# Tuning a minibinder against a DUF4376 domain-containing protein

The target was a DUF4376 domain-containing protein from Methylobacteriaceae.

Target sequence: MSATLCTFEAANMLAYNPSAWFWRADDGRIYSSATRAIVSEEDEAFTNWSAAGGTPTIWPRDDAGHQTDASLKAVLDAAGAYFTSSAITYKADIYRRASDEEAEAIETALMHVPVRQRRLFESALHLDHAAPEFAQMKIALEEMFGSDRAAELLSPSS

Starting binder: SIEKVLKIIKNFQQEYNFFAGMGKNFSKLSPGLKKSIIDALEELASSIQIKEKESIEELKKKDPNFTPEEEAELRKLFKELYKNYKELIKERKQ

Predicted complex (target, then binder):
């Protein structure tokens, strides 16, 4: 038990933030740290998390006492986690934009990424531009193809 | 199950790491935001105590294989987690 718990905690120190945590305002707004978006009370991830015993963190208040996007953004920015009405890039769009040679290079690079990070990338349909793993992917693509081409490949899908 | 309780502990530890990771950036926040963060940490600390009681009581009722040794280990983990939160709150109030 203790060795398993220590291993589990150490793994949580990854650059990718896998926590599906929620912030709640008095007016009913719910912010998801995992998706970096407002979700409804009916959201499947939120309801499953709540049923499993999750308790959302109180949405921060500014100096006037208001729970605003800016106050949450300031707290998330201070922790290095970004609040954004996020741009997303579908993984399918990355590969549609890439040449066959570029796609092979991306796949080869993924094989050298730590297993947990690679599995999280592989399991999601899109990259959220606000998520830490997007920044890591961007850096990697910039190193492989240059900054201009990386920006083209990672252009928002919508 | 014990895996569910370990997930609860993991979630609190991730939230702790979030707030502790602010480091010096915390001091740069406005007074209202600092207070709001301290209040959130106090609420999380209180939730840890509630979750400790509730989750261990549920395991004792539902899992015939749950041992006193496992209970002691889980209580130790919750107590360490609570202590870490209280120390962080004290630091942030200074």
């Amino acid at each position: 038990m203790s060795a398993t718990l220590c291993t589990f905690e150490a793994a949580n120190m990854l650059a990718y933030n896998p926590s599906a945590w929620f912030w709640r305002a008095d007016d009913g707004r719910i912010y998801s740290s995992a998706t970096r978006a407002i979700v409804s009370e009916e959201d499947e991830a939120f309801t499953n998390w709540s049923a499993a015993g999750g308790t959302p963190t109180i949405w921060p208040r500014d100096d006037a006492g208001h729970q605003t996007d800016a106050s949450l953004k300031a707290v998330l920015d201070a922790a290095g986690a970004y609040f954004t009405s996020s741009a997303i890039t579908y993984k399918a769009d990355i590969y549609r934009r890439a040449s066959d040679e570029e796609a092979e290079a991306i796949e080869t690079a993924l094989m050298h990424v730590p297993v947990r990070q690679r599995r999280l990338f592989e399991s999601a349909l899109h990259l959220d531009h606000a998520a830490p793993e997007f920044a890591q992917m961007k850096i990697a693509l910039e190193e492989m193809f240059g900054s201009d081409r990386a920006a083209e490949l990672l252009s928002p899908s919508s | 199950s014990i895996e569910k309780v370990l997930k609860i502990i993991k979630n609190f530890q991730q939230e702790y790491n979030f707030f502790a990771g602010m480091g010096k950036n915390f001091s740069k926040l406005s007074p209202g935001l600092k207070k709001s963060i301290i209040d959130a940490l106090e609420e999380l600390a209180s939730s840890i105590q509630i979750k400790e009681k509730e989750s261990i009581e549920e395991l004792k009722k539902k899992d015939p294989n749950f041992t006193p040794e496992e209970e002691a280990e889980l209580r130790k983990l919750f107590k360490e987690l609570y202590k870490n939160y209280k120390e962080l709150i004290k630091e942030r109030k200074q």

Nobody measured binding here; all structures and outcomes came from computational prediction.

## Helix 1 and its neighbours

Our model suggested that the first candidate, L6S+F19D+M22A+E43W, severely hindered recognition of the target. In the starting binder's helix 1, L6 lay against target L5, F19 against target T57, and M22 against target V75, A78 and A79. E43, on helix 3, had no stable contact. The candidate could not be placed reliably, plausibly because so much hydrophobic surface went at once.

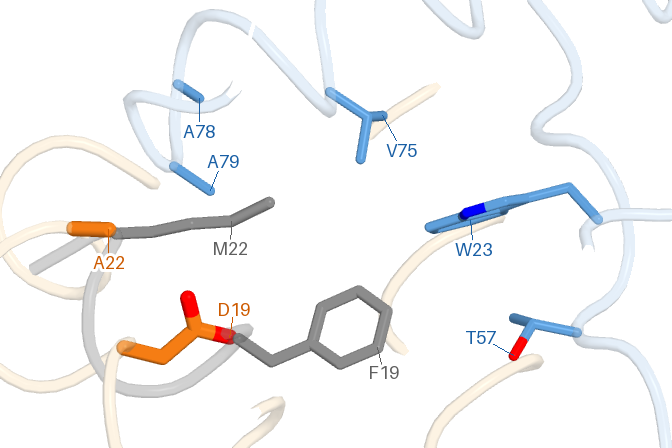
M22A and F19D overlaid on the earlier pose, with old side chains gray, new ones orange, and target W23, T57, V75, A78 and A79 blue. The close-ups each come from a single predicted structure, whose polar contacts are dashed; the text follows the consensus of the predictions, so the two can differ.

Per the model, K10L+N25L+S36M+E73H probably impaired recognition badly, leaving the starting design as the incumbent. Binder N25 (helix 2) and S36 (helix 3) had hydrogen-bonded to the target backbone at A78 and R61, respectively, which leucine and methionine could not replicate. K10 had rested on target F8, while E73 lacked a regular partner. No trustworthy pose emerged, so the missing polar groups were only a likely cause.

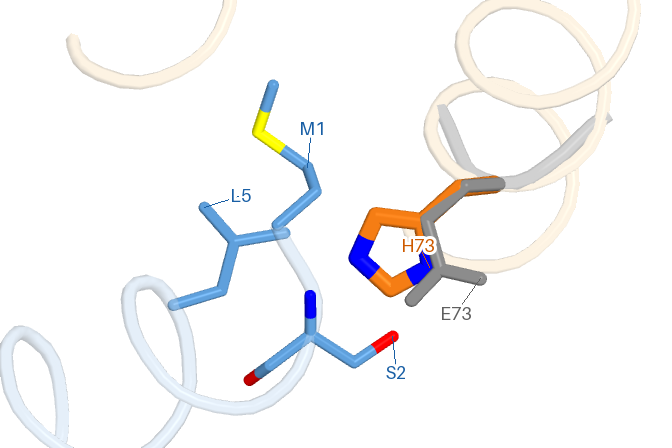
E73H overlaid on the earlier pose, near target M1, S2 and L5.

In silico, the K4Y+K7N candidate's affinity improved over the incumbent, and both mutations were kept. Early in helix 1, K4 had touched target A52, and the tyrosine extended that contact to G53. N7 hydrogen-bonded to the backbone of target A52, where K7 had held nothing consistently. Alanine and glycine leave their backbone accessible, which may have suited a flat ring and a short amide.

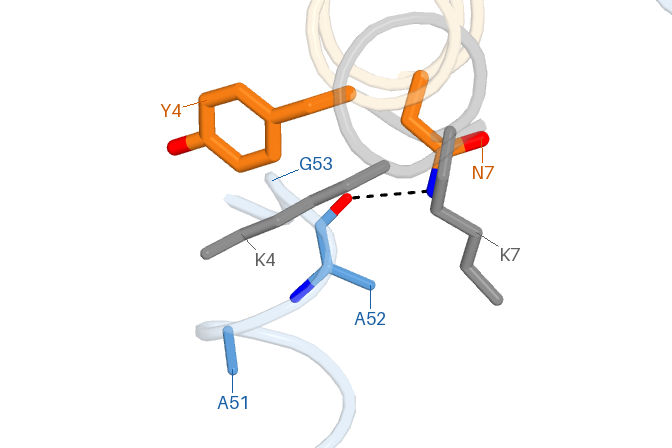
K4Y and K7N beside target A51, A52 and G53.

As for F18E+S30K, predicted binding suffered heavily. Binder F18, in helix 1, had nestled among target Y16, W23, V75, L76 and A79, and loop residue S30 had hydrogen-bonded to target D63. The complex became too uncertain to read. Burying a carboxylate among those hydrophobic residues would presumably cost more than a lysine near D63 could repay.

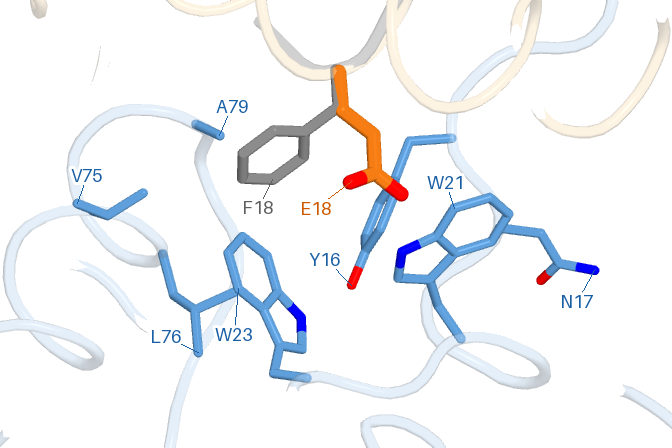
F18E overlaid on the earlier pose, among target Y16, W21, W23, V75, L76 and A79.

Our model suggested that E15H+M22I+G32H+L77M hindered recognition. Binder H15 kept the hydrogen bond to target T57 and added one to W21, but I22 reached only A79 of the target patch that methionine had covered. At the start of helix 3, H32 leaned on target D63 without glycine's backbone hydrogen bond. Position 77, on helix 4, stayed against target F8. The losses may have outweighed any gain at 15.

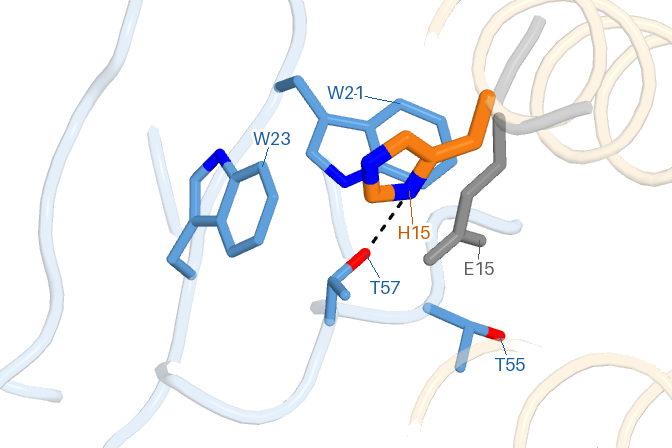
E15H with target W21, W23, T55 and T57.

Per the model, Y4H+I37A probably impaired recognition. Binder H4 found a hydrogen bond to the backbone of target A51 but gave up the tyrosine's packing against A52 and G53. On helix 3, A37 no longer held target V75 as isoleucine had. Both side chains had shrunk, and either loss of packing could have explained the decline.

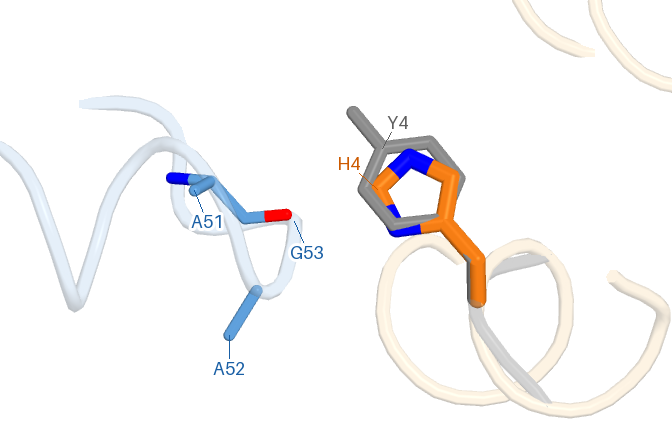
Y4H near target A51, A52 and G53, with the old binder overlaid on the new pose.

In silico, affinity rose above the incumbent's with E15Q+M22I, and the pair was carried forward. Binder Q15 preserved the contacts with target W21 and T57 and added a hydrogen bond to the T55 backbone. Unlike glutamate, glutamine can donate to a backbone carbonyl, a plausible source of the gain. Binder N11 also engaged target G54 and T55, while I22 kept target A78 and A79 but lost V75. M22I had also appeared in a losing candidate, so its own contribution was unclear.

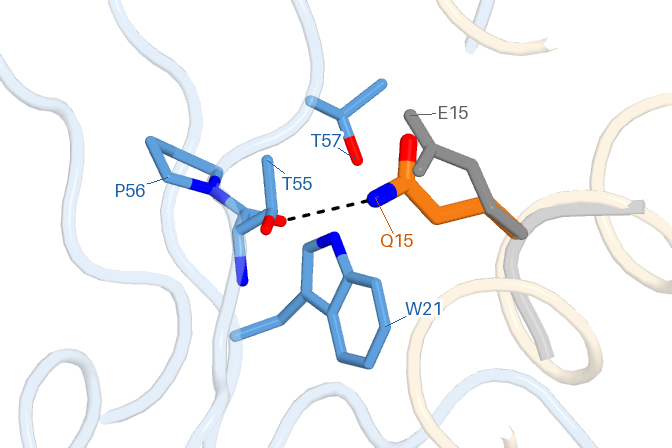
E15Q with target W21, T55, P56 and T57.

## The loop and the start of helix 3

With K10H+L29F, predicted binding was essentially unaffected, and the incumbent stayed. Binder position 10 switched from target L14 to A11. In the loop, F29 retained leucine's contact with target A78 and reached V75 too. Nearby, binder L33 moved from target S71 to P60 and V75, and binder A40 left target I58. The larger ring seemed to accompany a reshuffling of contacts with no net benefit.

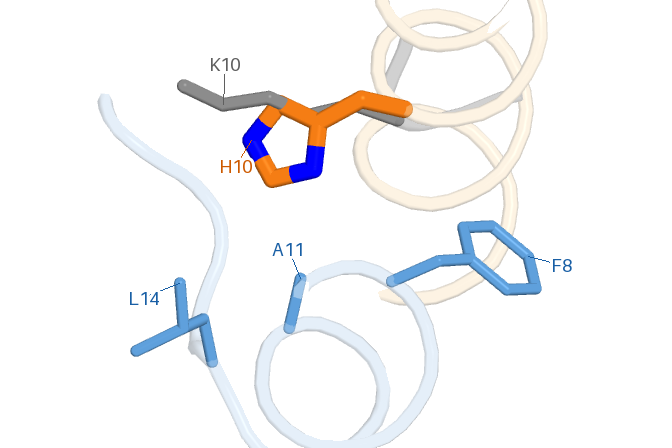
K10H near target F8, A11 and L14.

Our model suggested that I22V+L33F greatly hindered recognition. Binder I22 had covered target A78 and A79, and L33, on helix 3, had sat against target S71. The candidate had no dependable pose. Valine may have been too short for its patch, or phenylalanine too bulky for its space.

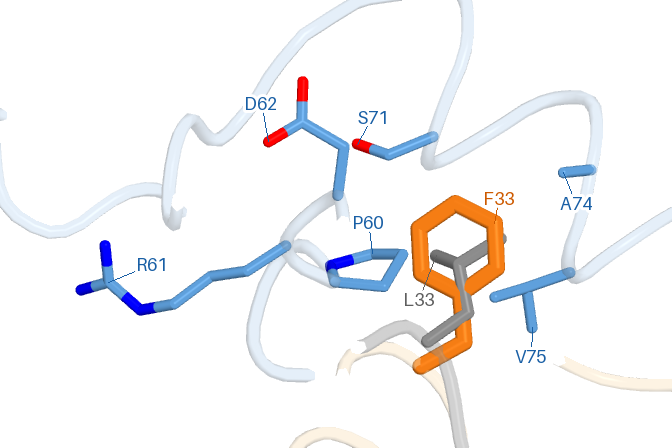
L33F among target P60, R61, S71, A74 and V75.

Per the model, P31K+G32R probably weakened recognition. Binder P31 had only grazed target D63, and lysine found no lasting partner. R32 lay against target D62 and D63, but glycine's backbone hydrogen bond to D63 disappeared, as it had with histidine. A close backbone approach appeared to suit this acidic loop better than added positive charge.

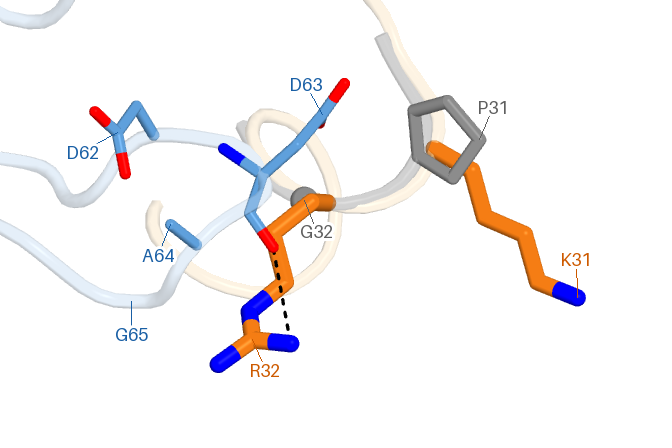
G32R and P31K beside target D62, D63, A64 and G65.

In silico, the K10E+L29I+L33Q+K76V candidate's affinity declined sharply relative to the incumbent. Binder Q33 replaced leucine's packing against target S71 with a hydrogen bond to its backbone. Position 10 moved from target L14 to F8, and binder Q14 lost target L14 and A15. I29 still met target A78, and position 76 remained unengaged. Stripping water from Q33 may have cost more than its new bond returned, though the contacts did not clearly explain so large a drop.

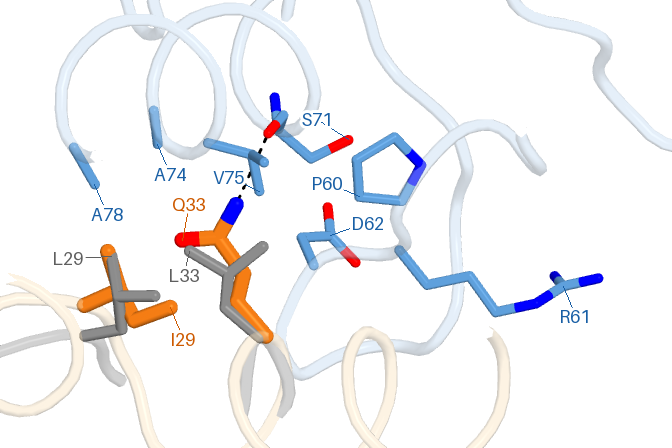
L33Q and L29I with target P60, S71, A74, V75 and A78.

## Around the aromatic pair and helix 2

When it came to N7L+N17T+F19E+E69D, modelled binding suffered greatly, and no reliable complex was found. Binder N7 and N17 had hydrogen-bonded to the target backbone at A52 and L14, respectively, and F19 had covered target T57. E69 had made no persistent contact. An acid at 19 again accompanied a collapse, suggesting that the ring mattered, but losing the asparagines could also have contributed.

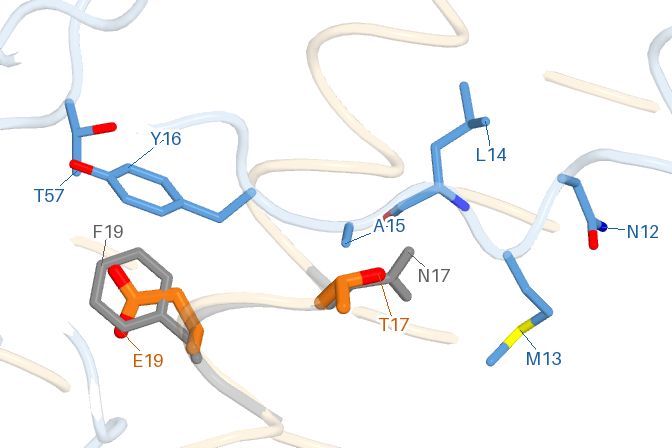
N17T and F19E overlaid on the earlier pose, near target L14, A15, Y16 and T57.

Our model suggested that F18W+L33Y strongly hindered recognition. Binder F18 had filled the hydrophobic pocket around target W23 and L76, while L33 adjoined target S71. The candidate's placement was too doubtful to interpret. Both replacements were larger, so crowding was a reasonable guess, consistent with the earlier candidate containing L33F.

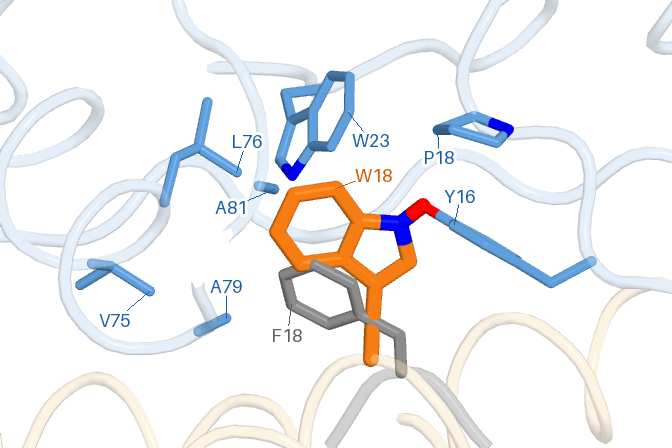
F18W among target Y16, W23, V75, L76 and A79.

Per the model, N25D+E73Q probably impaired recognition. On helix 2, D25 only brushed target A78 and lost the hydrogen bond to its backbone, likely because aspartate lacks asparagine's donor group. On helix 4, Q73 removed a negative charge near target E9 and kept target L5, but let go of M1. Any relief from repulsion was apparently insufficient.

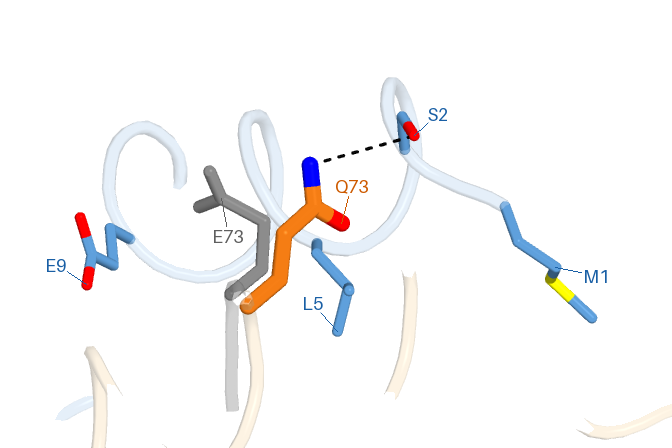
E73Q with target M1, S2, L5 and E9.

## Along helices 1 and 3

In silico, the affinity of E3A+I37V+E43S+K90E improved over the incumbent, which this candidate replaced. On helix 3, V37 maintained the contact with target V75, while S43 largely withdrew from target I58. Binder positions 3 and 90 had no consistent contacts before or after. The pose shifted, bringing binder F12 onto target T55, F18 onto target W21 and F19 onto target W23. Binder K10 and Q14 left target L14, and N11 lost its packing against target T55. Better seating of the aromatic rings may have explained the gain, but no single mutation could be credited.

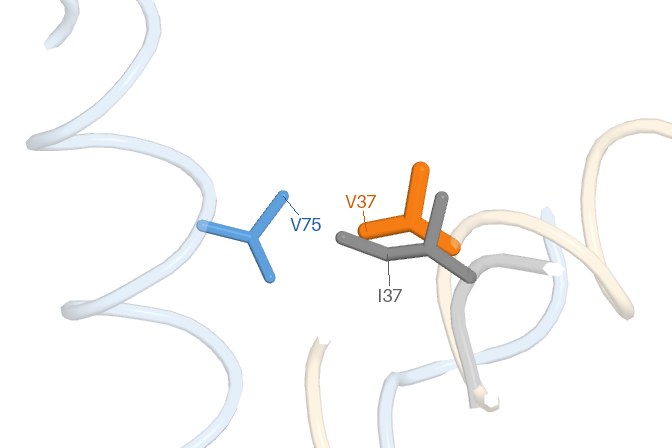
I37V beside target V75.

As for I2V+Y4K, predicted binding suffered. Binder position 2 had no steady partner with either residue. Lysine at 4 merely skimmed target A51 and A52, whereas tyrosine had lain across A52 and G53. Further along helix 1, F19 lost target W23, although F18 picked up target Y16. Together with the earlier candidates at position 4, this pointed toward a preference for tyrosine.

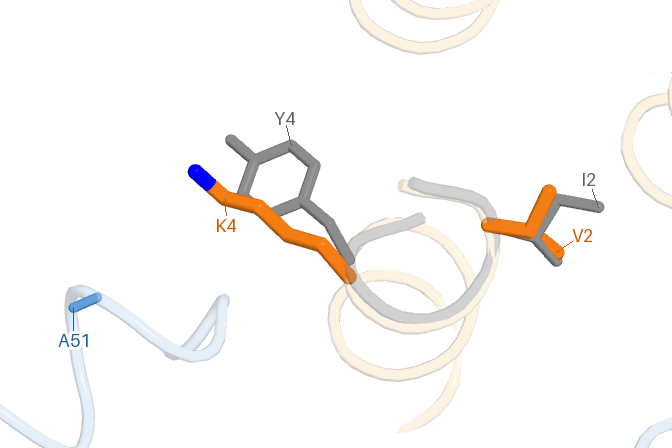
Y4K and I2V with target A51, the old binder overlaid on the new pose.

Our model suggested that N11D+F18Y severely hindered recognition, and it offered no credible pose. Binder N11 had touched target G54 and hydrogen-bonded to the T55 backbone, a role aspartate would fill poorly if a donor was needed. Tyrosine at 18 would have brought a hydroxyl into the pocket lined by target W21, W23, V75, L76 and A79. Either small chemical change might have been responsible.

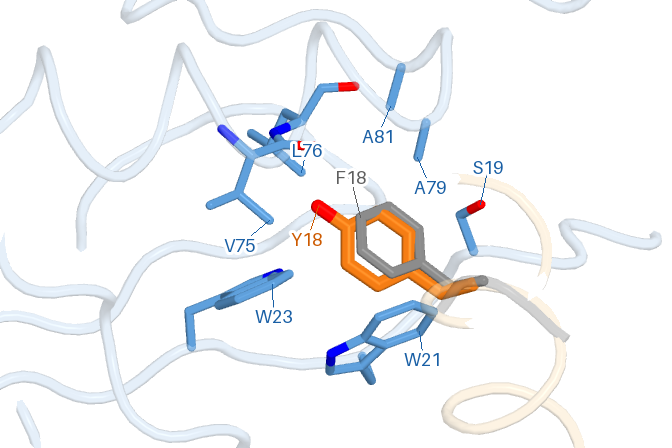
F18Y overlaid on the earlier pose, among target W21, W23, V75, L76 and A79.

Per the model, V37W+K51S probably impaired recognition by a wide margin. Both sites lay on binder helix 3, where V37 had fitted against target V75 and K51 had scarcely reached target T55. The candidate could not be positioned with confidence. Tryptophan was the likelier culprit, being much larger than the isoleucine and valine that this site had accommodated.

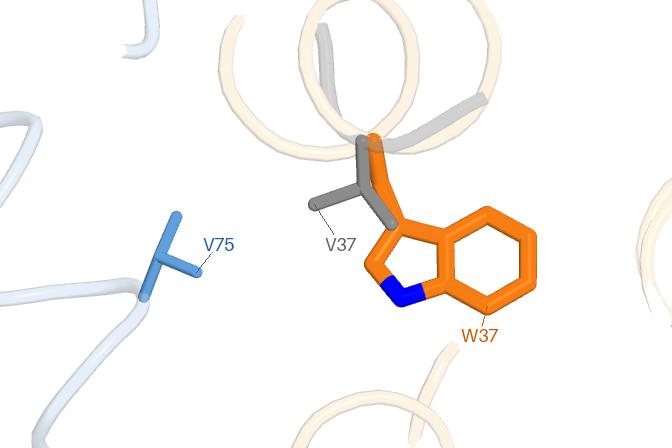
V37W overlaid on the earlier pose, next to target V75.

## The interface as a whole

The best design carried E3A+K4Y+K7N+E15Q+M22I+I37V+E43S+K90E. It was predicted to bind far better than the starting design, with a confidently modelled interface.

Final binder: SIAYVLNIIKNFQQQYNFFAGIGKNFSKLSPGLKKSVIDALESLASSIQIKEKESIEELKKKDPNFTPEEEAELRKLFKELYKNYKELIEERKQ

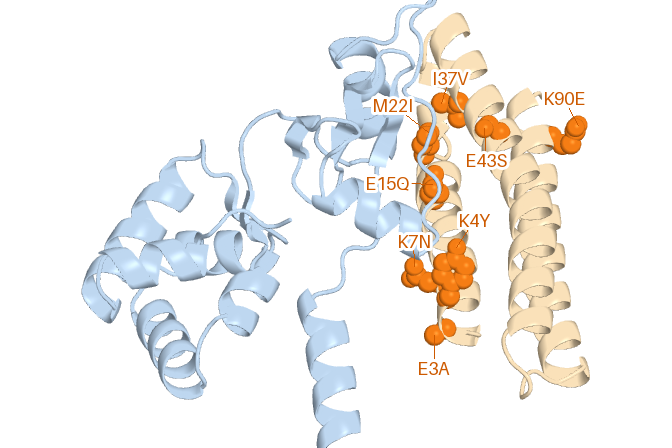
The whole final complex, with the target pale blue, the binder pale orange and side chains that differ from the start as orange spheres.

Every candidate combined mutations, so the preferences at individual positions remained inferences. At the centre, the predictions favored well-fitted hydrophobic side chains. Binder F18 occupied the pocket formed by target W21, W23, V75, L76 and A79, with F19 against target W23 and T57. Around them, the favored binder residues were isoleucine or methionine at 22, leucine at 33, and valine or isoleucine at 37.

Along the target's exposed backbone, the predictions favored neutral amides that could donate hydrogen bonds: binder N7 to target A52, N11 and Q15 to target T55, and N25 to target A78. Binder Y4, I8 and F12 added packing over the target stretch from A52 to T55. At the target's R61–D63 loop, they favored small binder residues able to hydrogen-bond at close range, namely S30, G32 and S36.

The changes to avoid, going by the predictions, were acids at binder positions 11, 18, 19 and 25, rings larger than phenylalanine at 18, aromatics at 33 or 37, bulky replacements for G32, and trimming 22 or 37 down to alanine.